User: How does this starting design, an 87-residue minibinder, sit on the bacterial ribonuclease VapC?

Target: MILVDTSVWIDHLRTSSLVLTQLLEEDRVLTHPFVLGELMLSGLVNREEILDLLEALPRAVHASHEEASQVVRRWSLDDRGVGWVDTHLLAATLLSEAQLWTHDKRLKAVSADAKIAFEERSS

Starting binder: MSRREEIRERIREELRRYFPNITVEEVELLVEYLEENSNISVIVNGDGSISVSPQSELIIYLVARRLLRRIRRRRRRRRGGRRRRRR

Structure prediction before any mutation:
């Protein structure tokens, strides 16, 4: 299972990704309420319809505040330039025994250190 | 052909690309559903042809994936399996 970050969804909505389409076809895509929330705040044209369709996809395990705080401490996230949403995605990925797909360089570096980074060409 | 029919043909092409085993009946059901229930946008290319926008490609795919699973599952339940489909 692959938790798909907001950056990947936005890039796909601008230019279709064959990798993301294949993951959707294989039922390997997880969503997260915070990713959907970030998409809700974006300037999508068909926002309501797209969000409704994405809500039907499986969701990653939602981390508690305490579980996300443990992730901050475990990987010293306070000085790595990642935000609170990024922290929750890392925690949700770990709890879901999944991988995290992101185009954000800082979040990708952290996910690689935690050995949960999805690599678009590793399959 | 009308603009409406051009858009419907682009949708058919997308459906056949994503679902190689899709039937003509399934394609037409999905085209009717998408036209009535979804906002499909197109891009006019430099040569005057039209393409489905990337956002609409995702919509077409997700709608079709969900509905095809539902349609094909109902056919199996209604017939109690595969026997009636073979005939």

Expert: The structures and binding changes described here are computed predictions, not experimental observations. The binder docks mainly through its third helix. Its Gln55, Leu58 and Ile59 meet a largely hydrophobic target surface including Trp9, Leu13 and Ile50, while its Leu62 and Val63 cover target Leu53. Binder Tyr61 lies against target Leu24 and Glu25, and binder Arg65 and Arg69 pair with target Asp27. This design is our first reference, meaning the best so far, on which each variant is built and against which it is judged.

User: What happens if the binder takes Glu57 to Lys and Arg65 to Leu?

Expert: That variant is inferior by the score. In the reference, Glu57 hydrogen-bonds to target Ser16, and Arg65 bonds to the target's Leu24 backbone as well as Asp27. Leucine's side chain can form neither of arginine's bonds, a possible cause, but the variant has no reliable pose and the mutations come together.

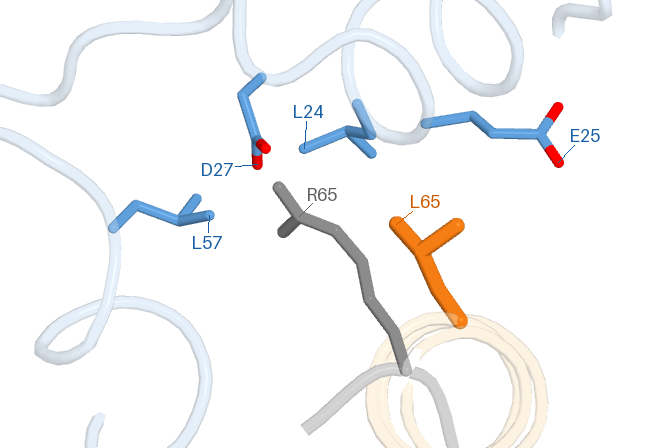
Arg65 to Leu, with the old side chain gray, the new one orange, and target Leu24, Glu25 and Asp27 blue. Each close-up shows one of several predicted models, with close polar atoms joined by dashes; the description keeps to bonds found in a majority of the models.

User: What about Gln55 to Leu with Glu57 to Leu?

Expert: By the score, this pair is inferior too. Gln55 rests against target Leu13, Val45 and Ile50, which might seem to invite leucine. Yet with both polar side chains replaced, the binder cannot be placed confidently, so added hydrophobicity is apparently not enough here.

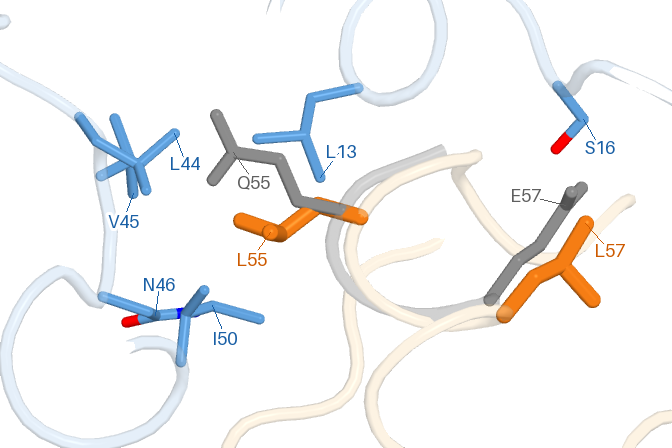
Gln55 to Leu and Glu57 to Leu near target Leu13, Ser16, Val45 and Ile50.

User: And Glu57 to Lys alone?

Expert: It is about level by the score, so the reference stays. The hydrogen bond to target Ser16 becomes a glancing touch, and binder Pro54 gains contact with target Thr15. That bond seems dispensable, which points to Arg65 to Leu as the likelier problem in the first variant.

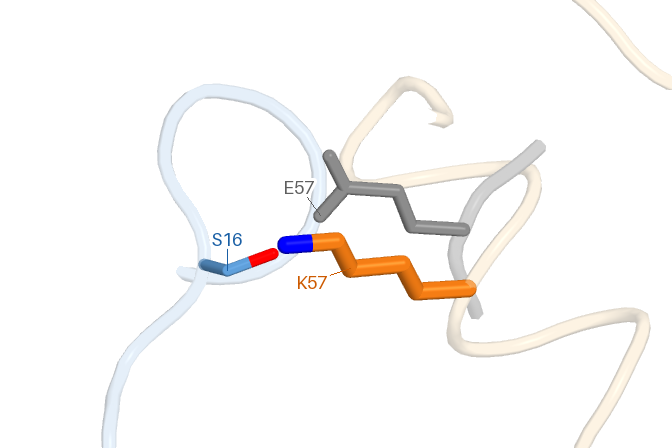
Glu57 to Lys beside target Ser16.

User: How do Asn39 to Pro, Pro54 to Tyr and Gln55 to Ser fare?

Expert: They are far inferior by the score. In the reference, Asn39 makes backbone hydrogen bonds with target Asn46 and Glu49, and Pro54 leans on target Arg14. Proline lacks a backbone NH, tyrosine adds bulk, and serine has less reach than glutamine. Any could matter, and no dependable pose distinguishes them.

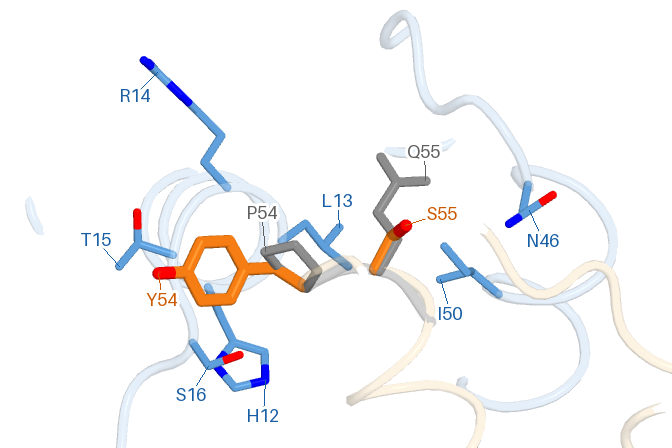
Gln55 to Ser and Pro54 to Tyr, laid onto the reference's pose, near target Leu13, Arg14, Asn46 and Ile50.

User: What does Leu58 to Ile do?

Expert: It makes the design inferior by the score. Leu58 nestles against target Trp9, His12 and Leu13, whereas the variant's placement is uncertain. Isoleucine is the same size but branches closer to the backbone, suggesting that shape matters at this spot.

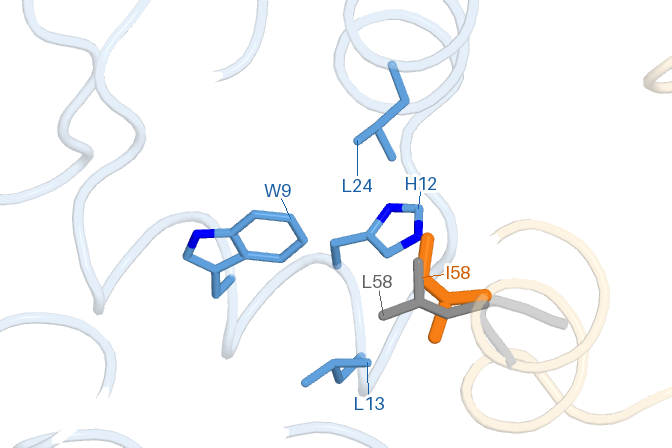
Leu58 to Ile among target Trp9, His12, Leu13 and Leu24.

User: What does Arg65 to Lys do?

Expert: This variant is superior by the score and becomes the reference. Lysine keeps the hydrogen bond to the target's Leu24 backbone and the salt bridge with its Asp27, while binder Pro54 gains packing against target Leu13 and Thr15. A positive charge suits this acidic neighborhood, though the contacts do not show why lysine beats arginine.

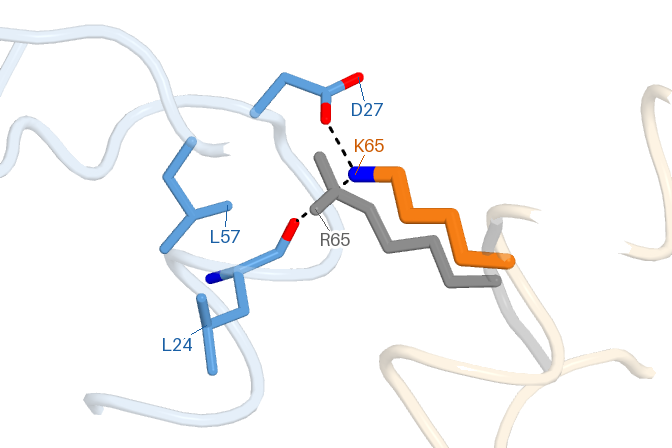
Arg65 to Lys beside target Leu24 and Asp27.

User: With Lys65 carried forward, how about Leu58 to Val?

Expert: The result is far inferior by the score. Leu58 presses on target Trp9 in this reference, and the valine variant has no trustworthy pose. Valine branches early like isoleucine and is also shorter, so it may fail to reach the aromatic ring.

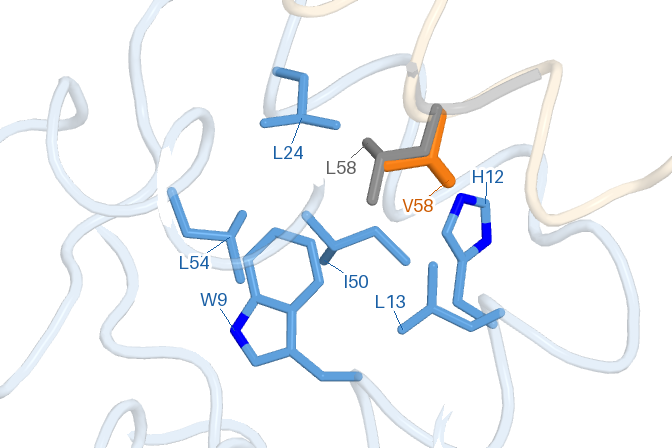
Leu58 to Val near target Trp9, His12, Leu13 and Ile50.

User: Suppose we combine Pro54 to Gly, Glu57 to Lys and Val63 to Thr?

Expert: That combination is inferior by the score. Pro54 lies along target Leu13, Arg14 and Thr15, Glu57 bonds to target Ser16, and Val63 touches target Leu53. Glycine removes a side chain and threonine brings a hydroxyl to a greasy contact, but the new arrangement is unresolved and neither can be singled out.

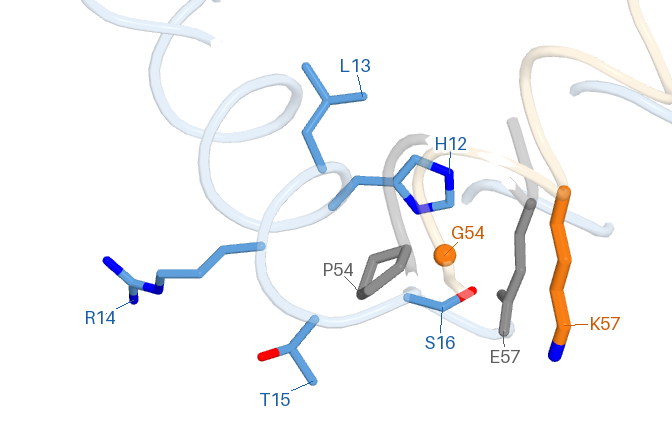
Pro54 to Gly and Glu57 to Lys alongside target His12 through Ser16.

User: What of Asn37 to Lys, Pro54 to Leu and Lys65 to Arg?

Expert: By the score, they are inferior by a wide margin. Asn37 only grazes target Glu49, leucine replaces the compact ring beside target Arg14, and arginine reverses the earlier improvement near target Asp27. The reversal may contribute, but without a credible pose the loss cannot be apportioned.

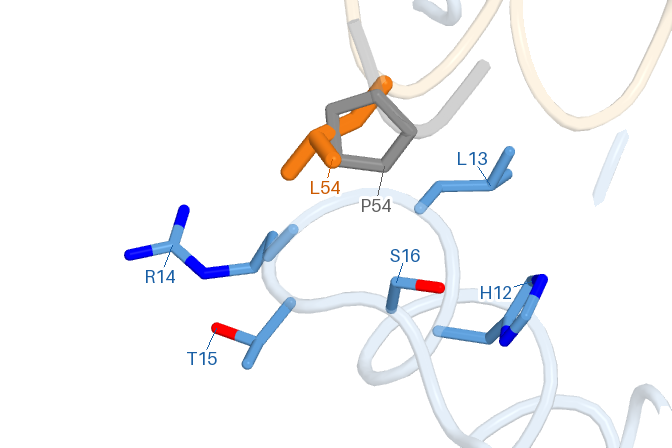
Pro54 to Leu near target Leu13, Arg14 and Thr15.

User: What of Pro54 to Gly, Gln55 to Glu and Tyr61 to Phe?

Expert: This variant is far superior by the score, and all three mutations enter the reference. Gly54 barely meets target Leu13, giving up proline's packing. Where Gln55 touched target Leu13 and Ile50, Glu55 lies against target Leu44, Val45 and Ile50, and hydrogen-bonds to the target's Val45 and Asn46 backbone and Asn46 side chain. Phe61 loses tyrosine's bond to the target's Leu24 backbone, but keeps its packing on Leu24 and Glu25 and adds target Thr21.

Elsewhere, binder Lys65 and Arg69 gain contacts around target Glu25, while the bonds from binder Asn39 to target Asn46 and binder Glu57 to target Ser16 disappear. A carboxylate is a good partner for backbone NH groups, making Glu55 a plausible contributor, but its effect is not isolated.

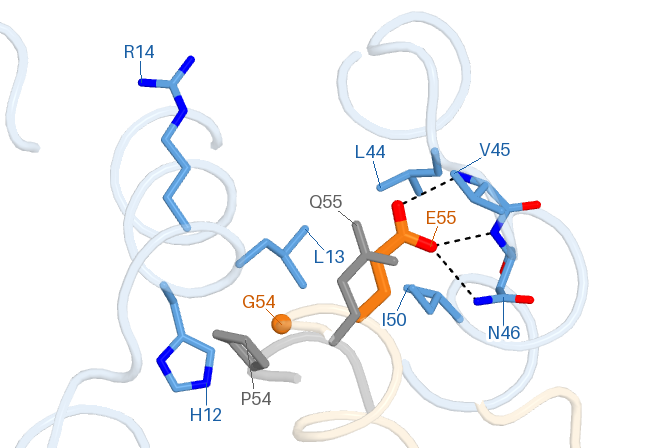
Gln55 to Glu and Pro54 to Gly with target Leu13, Leu44, Val45, Asn46 and Ile50.

User: On that reference, how does Leu62 to Val fare?

Expert: It is far inferior by the score. Leu62 sits against target Leu53, and with valine no convincing docking emerges. The shorter side chain probably leaves a gap in the hydrophobic packing, and valine also suits helices less well.

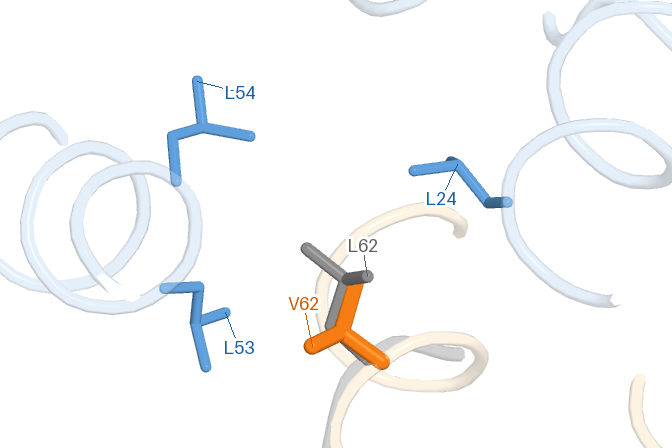
Leu62 to Val near target Leu24, Leu53 and Leu54.

User: And Phe19 to Leu, Ile59 to Leu and Arg66 to Met?

Expert: Together they are far inferior by the score. Phe19 and Arg66 only brush target Glu25 and Leu53, respectively, whereas Ile59 fits among target Asn46, Glu49, Ile50 and Leu53. Altered branching could spoil that fit, but the variant's pose is unclear, and the other mutations might disturb the binder's own fold.

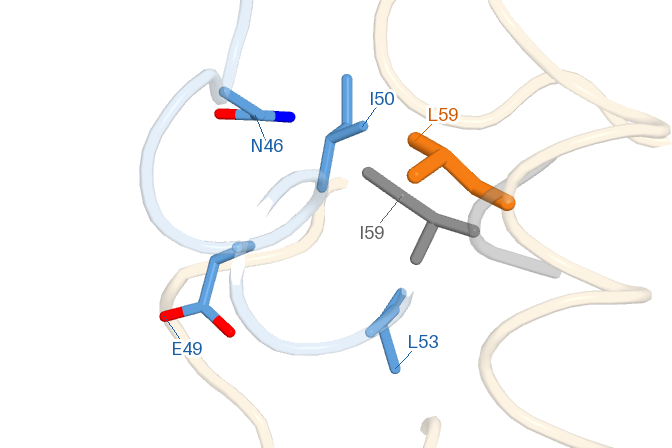
Ile59 to Leu among target Asn46, Glu49, Ile50 and Leu53.

User: What comes of Asn39 to Ser, Leu58 to Ala and Arg69 to Ser?

Expert: The design comes out far inferior by the score. Ser39 loses the backbone hydrogen bond to target Glu49. Ala58 merely skims target His12 and Leu13, where leucine packed against target Trp9 and Leu13. Ser69 drops arginine's salt bridges to target Glu25 and Asp27 and its bond to the Glu25 backbone. Binder Glu55 gains contacts with target Leu13, apparently too little to offset these losses.

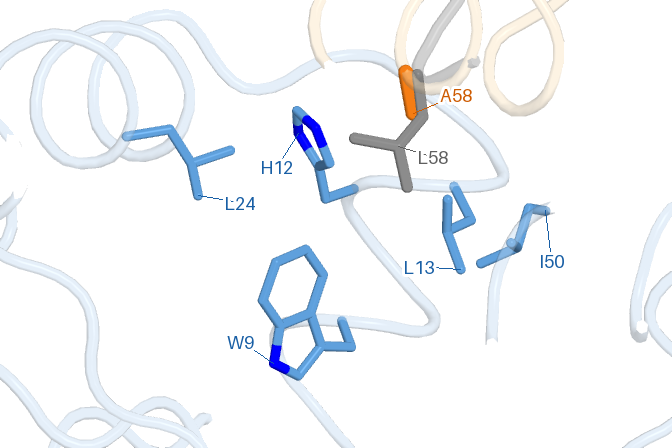
Leu58 to Ala near target Trp9, His12 and Leu13.

User: How about Glu55 to Asp, Lys65 to Arg and Arg66 to Lys?

Expert: Although every charge is preserved, the variant is far inferior by the score. Aspartate may be too short for Glu55's bonds to target Val45 and Asn46, and arginine again replaces the lysine facing target Asp27. Arg66 has little contact to lose. These remain inferences, as the new contacts cannot be assigned.

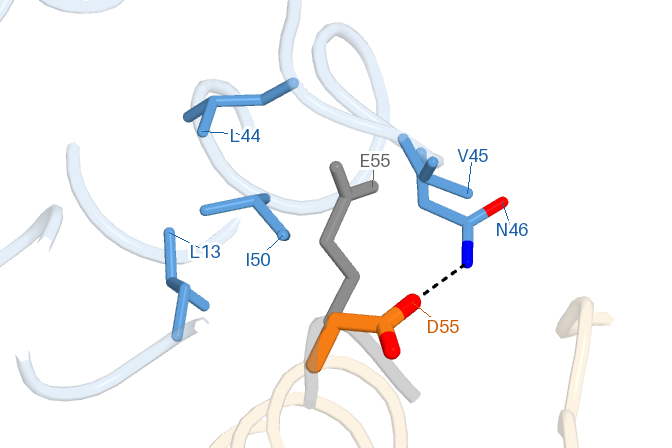
Glu55 to Asp beside target Leu44, Val45, Asn46 and Ile50.

User: What happens with Gly54 to Trp, Leu58 to Met and Arg69 to Lys?

Expert: By the score, this is also far inferior. Tryptophan could crowd target Leu13, methionine changes the shape offered to target Trp9, and lysine may not reproduce arginine's bonds with target Glu25 and Asp27. The predicted placement is too uncertain to choose among these explanations.

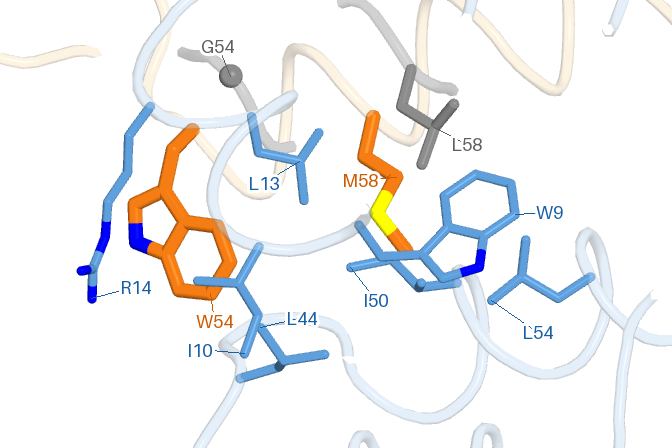
Leu58 to Met and Gly54 to Trp near target Trp9, Leu13, Arg14 and Ile50.

User: And Glu55 to Asp with Phe61 to Pro?

Expert: That pair is far inferior by the score. Aspartate again shortens the reach toward target Val45 and Asn46. Proline removes the ring covering target Thr21, Leu24 and Glu25, and may kink the binder's helix. No firm pose shows which matters more.

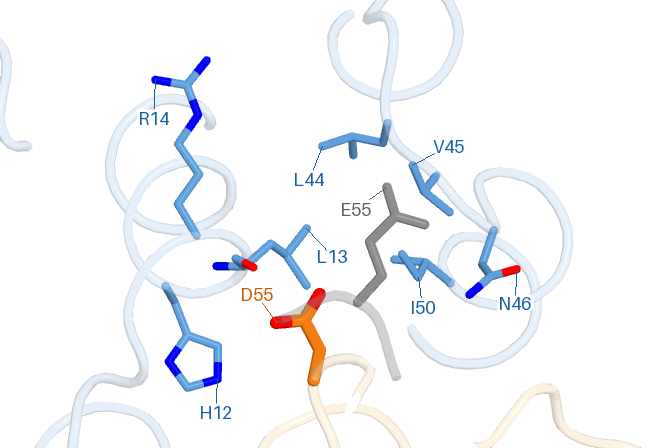
Glu55 to Asp with target Leu13, Leu44, Val45 and Asn46.

User: What about Ser38 to Arg with Phe61 to Leu?

Expert: Against the reference, it is far inferior by the score. Arg38 turns a hydrogen bond with target Glu49 into a salt bridge, while Leu61 keeps target Thr21 and Leu24 but loses Glu25. Binder Glu57 and Lys65 gain hydrogen bonds, and binder Asn39 and Arg69 lose theirs to target Glu49 and the target's Glu25 backbone. The missing ring or the rearranged bonds may outweigh the new salt bridge.

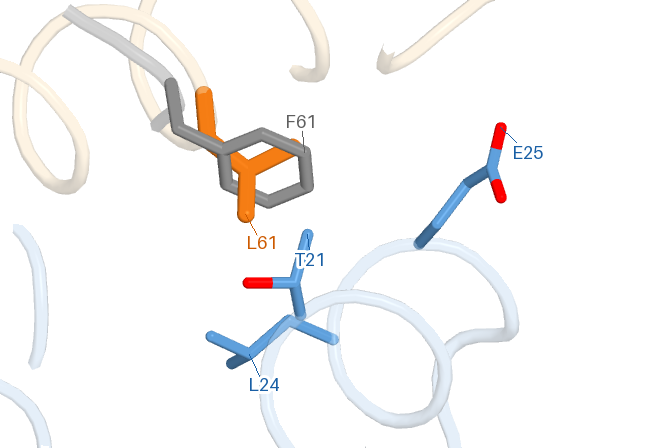
Phe61 to Leu against target Thr21, Leu24 and Glu25.

User: What about Glu57 to Lys with Ile71 to Met?

Expert: This pair is superior by the score, and both mutations join the reference. Binder position 57 scarcely touches target Ser16 before or after, and position 71 has no lasting target contact with either side chain. The contacts do not explain the gain, and neither mutation can take sole credit.

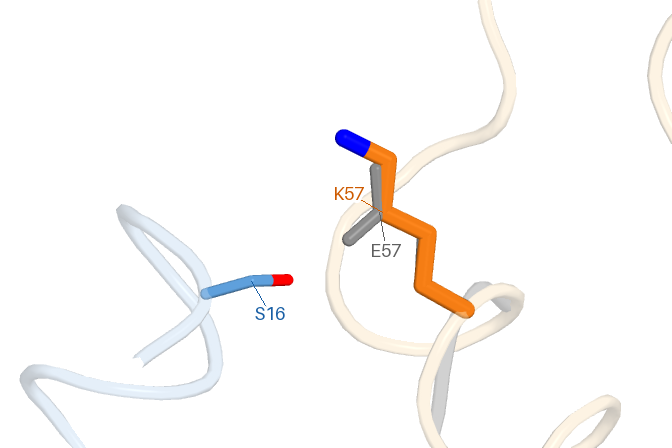
Glu57 to Lys next to target Ser16.

User: Which design is best overall?

Expert: The current reference, which is far superior to the start by the score and has a confidently predicted interface. It carries Pro54 to Gly, Gln55 to Glu, Glu57 to Lys, Tyr61 to Phe, Arg65 to Lys and Ile71 to Met.

Final binder: MSRREEIRERIREELRRYFPNITVEEVELLVEYLEENSNISVIVNGDGSISVSGESKLIIFLVAKRLLRRMRRRRRRRRGGRRRRRR

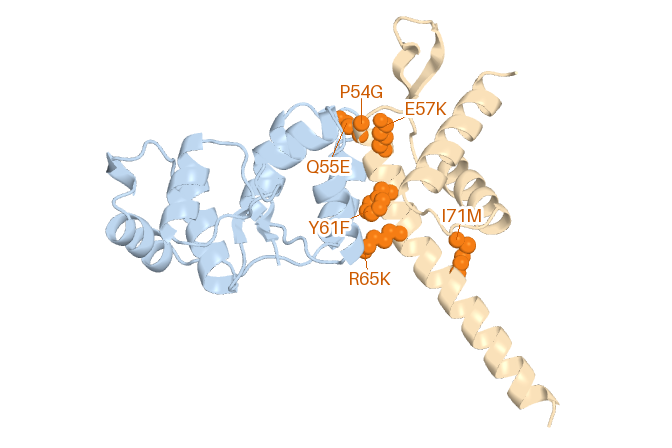
The whole final complex, with the target pale blue, the binder pale orange, and side chains that differ from the start as orange spheres.

User: What does this target want from a binder?

Expert: The predictions favor a helix with a closely fitted hydrophobic face: Leu58 against target Trp9 and Leu13, Ile59 against target Ile50 and Leu53, and Leu62 and Val63 also on that Leu53. Single mutations give the clearest support to leucine at binder positions 58 and 62. An aromatic ring at 61 appears to suit target Thr21, Leu24 and Glu25.

Around that face, they favor polar anchors: Glu55 reaching the target's Val45 and Asn46 loop, Lys65 and Arg69 facing target Asp27, and the binder's Ser38 and Asn39 bonding to target Glu49. Lysine at 65 is supported on its own, while Gly54, Glu55 and Phe61 are favored as a group. Binder position 57 tolerates either charge.

The predictions argue against shorter or early-branching side chains at 58 and 62. Less certainly, because those mutations come in combinations, they discourage shortening Glu55, adding bulk at 54, removing the ring at 61, and losing the positive charge at 65 or 69.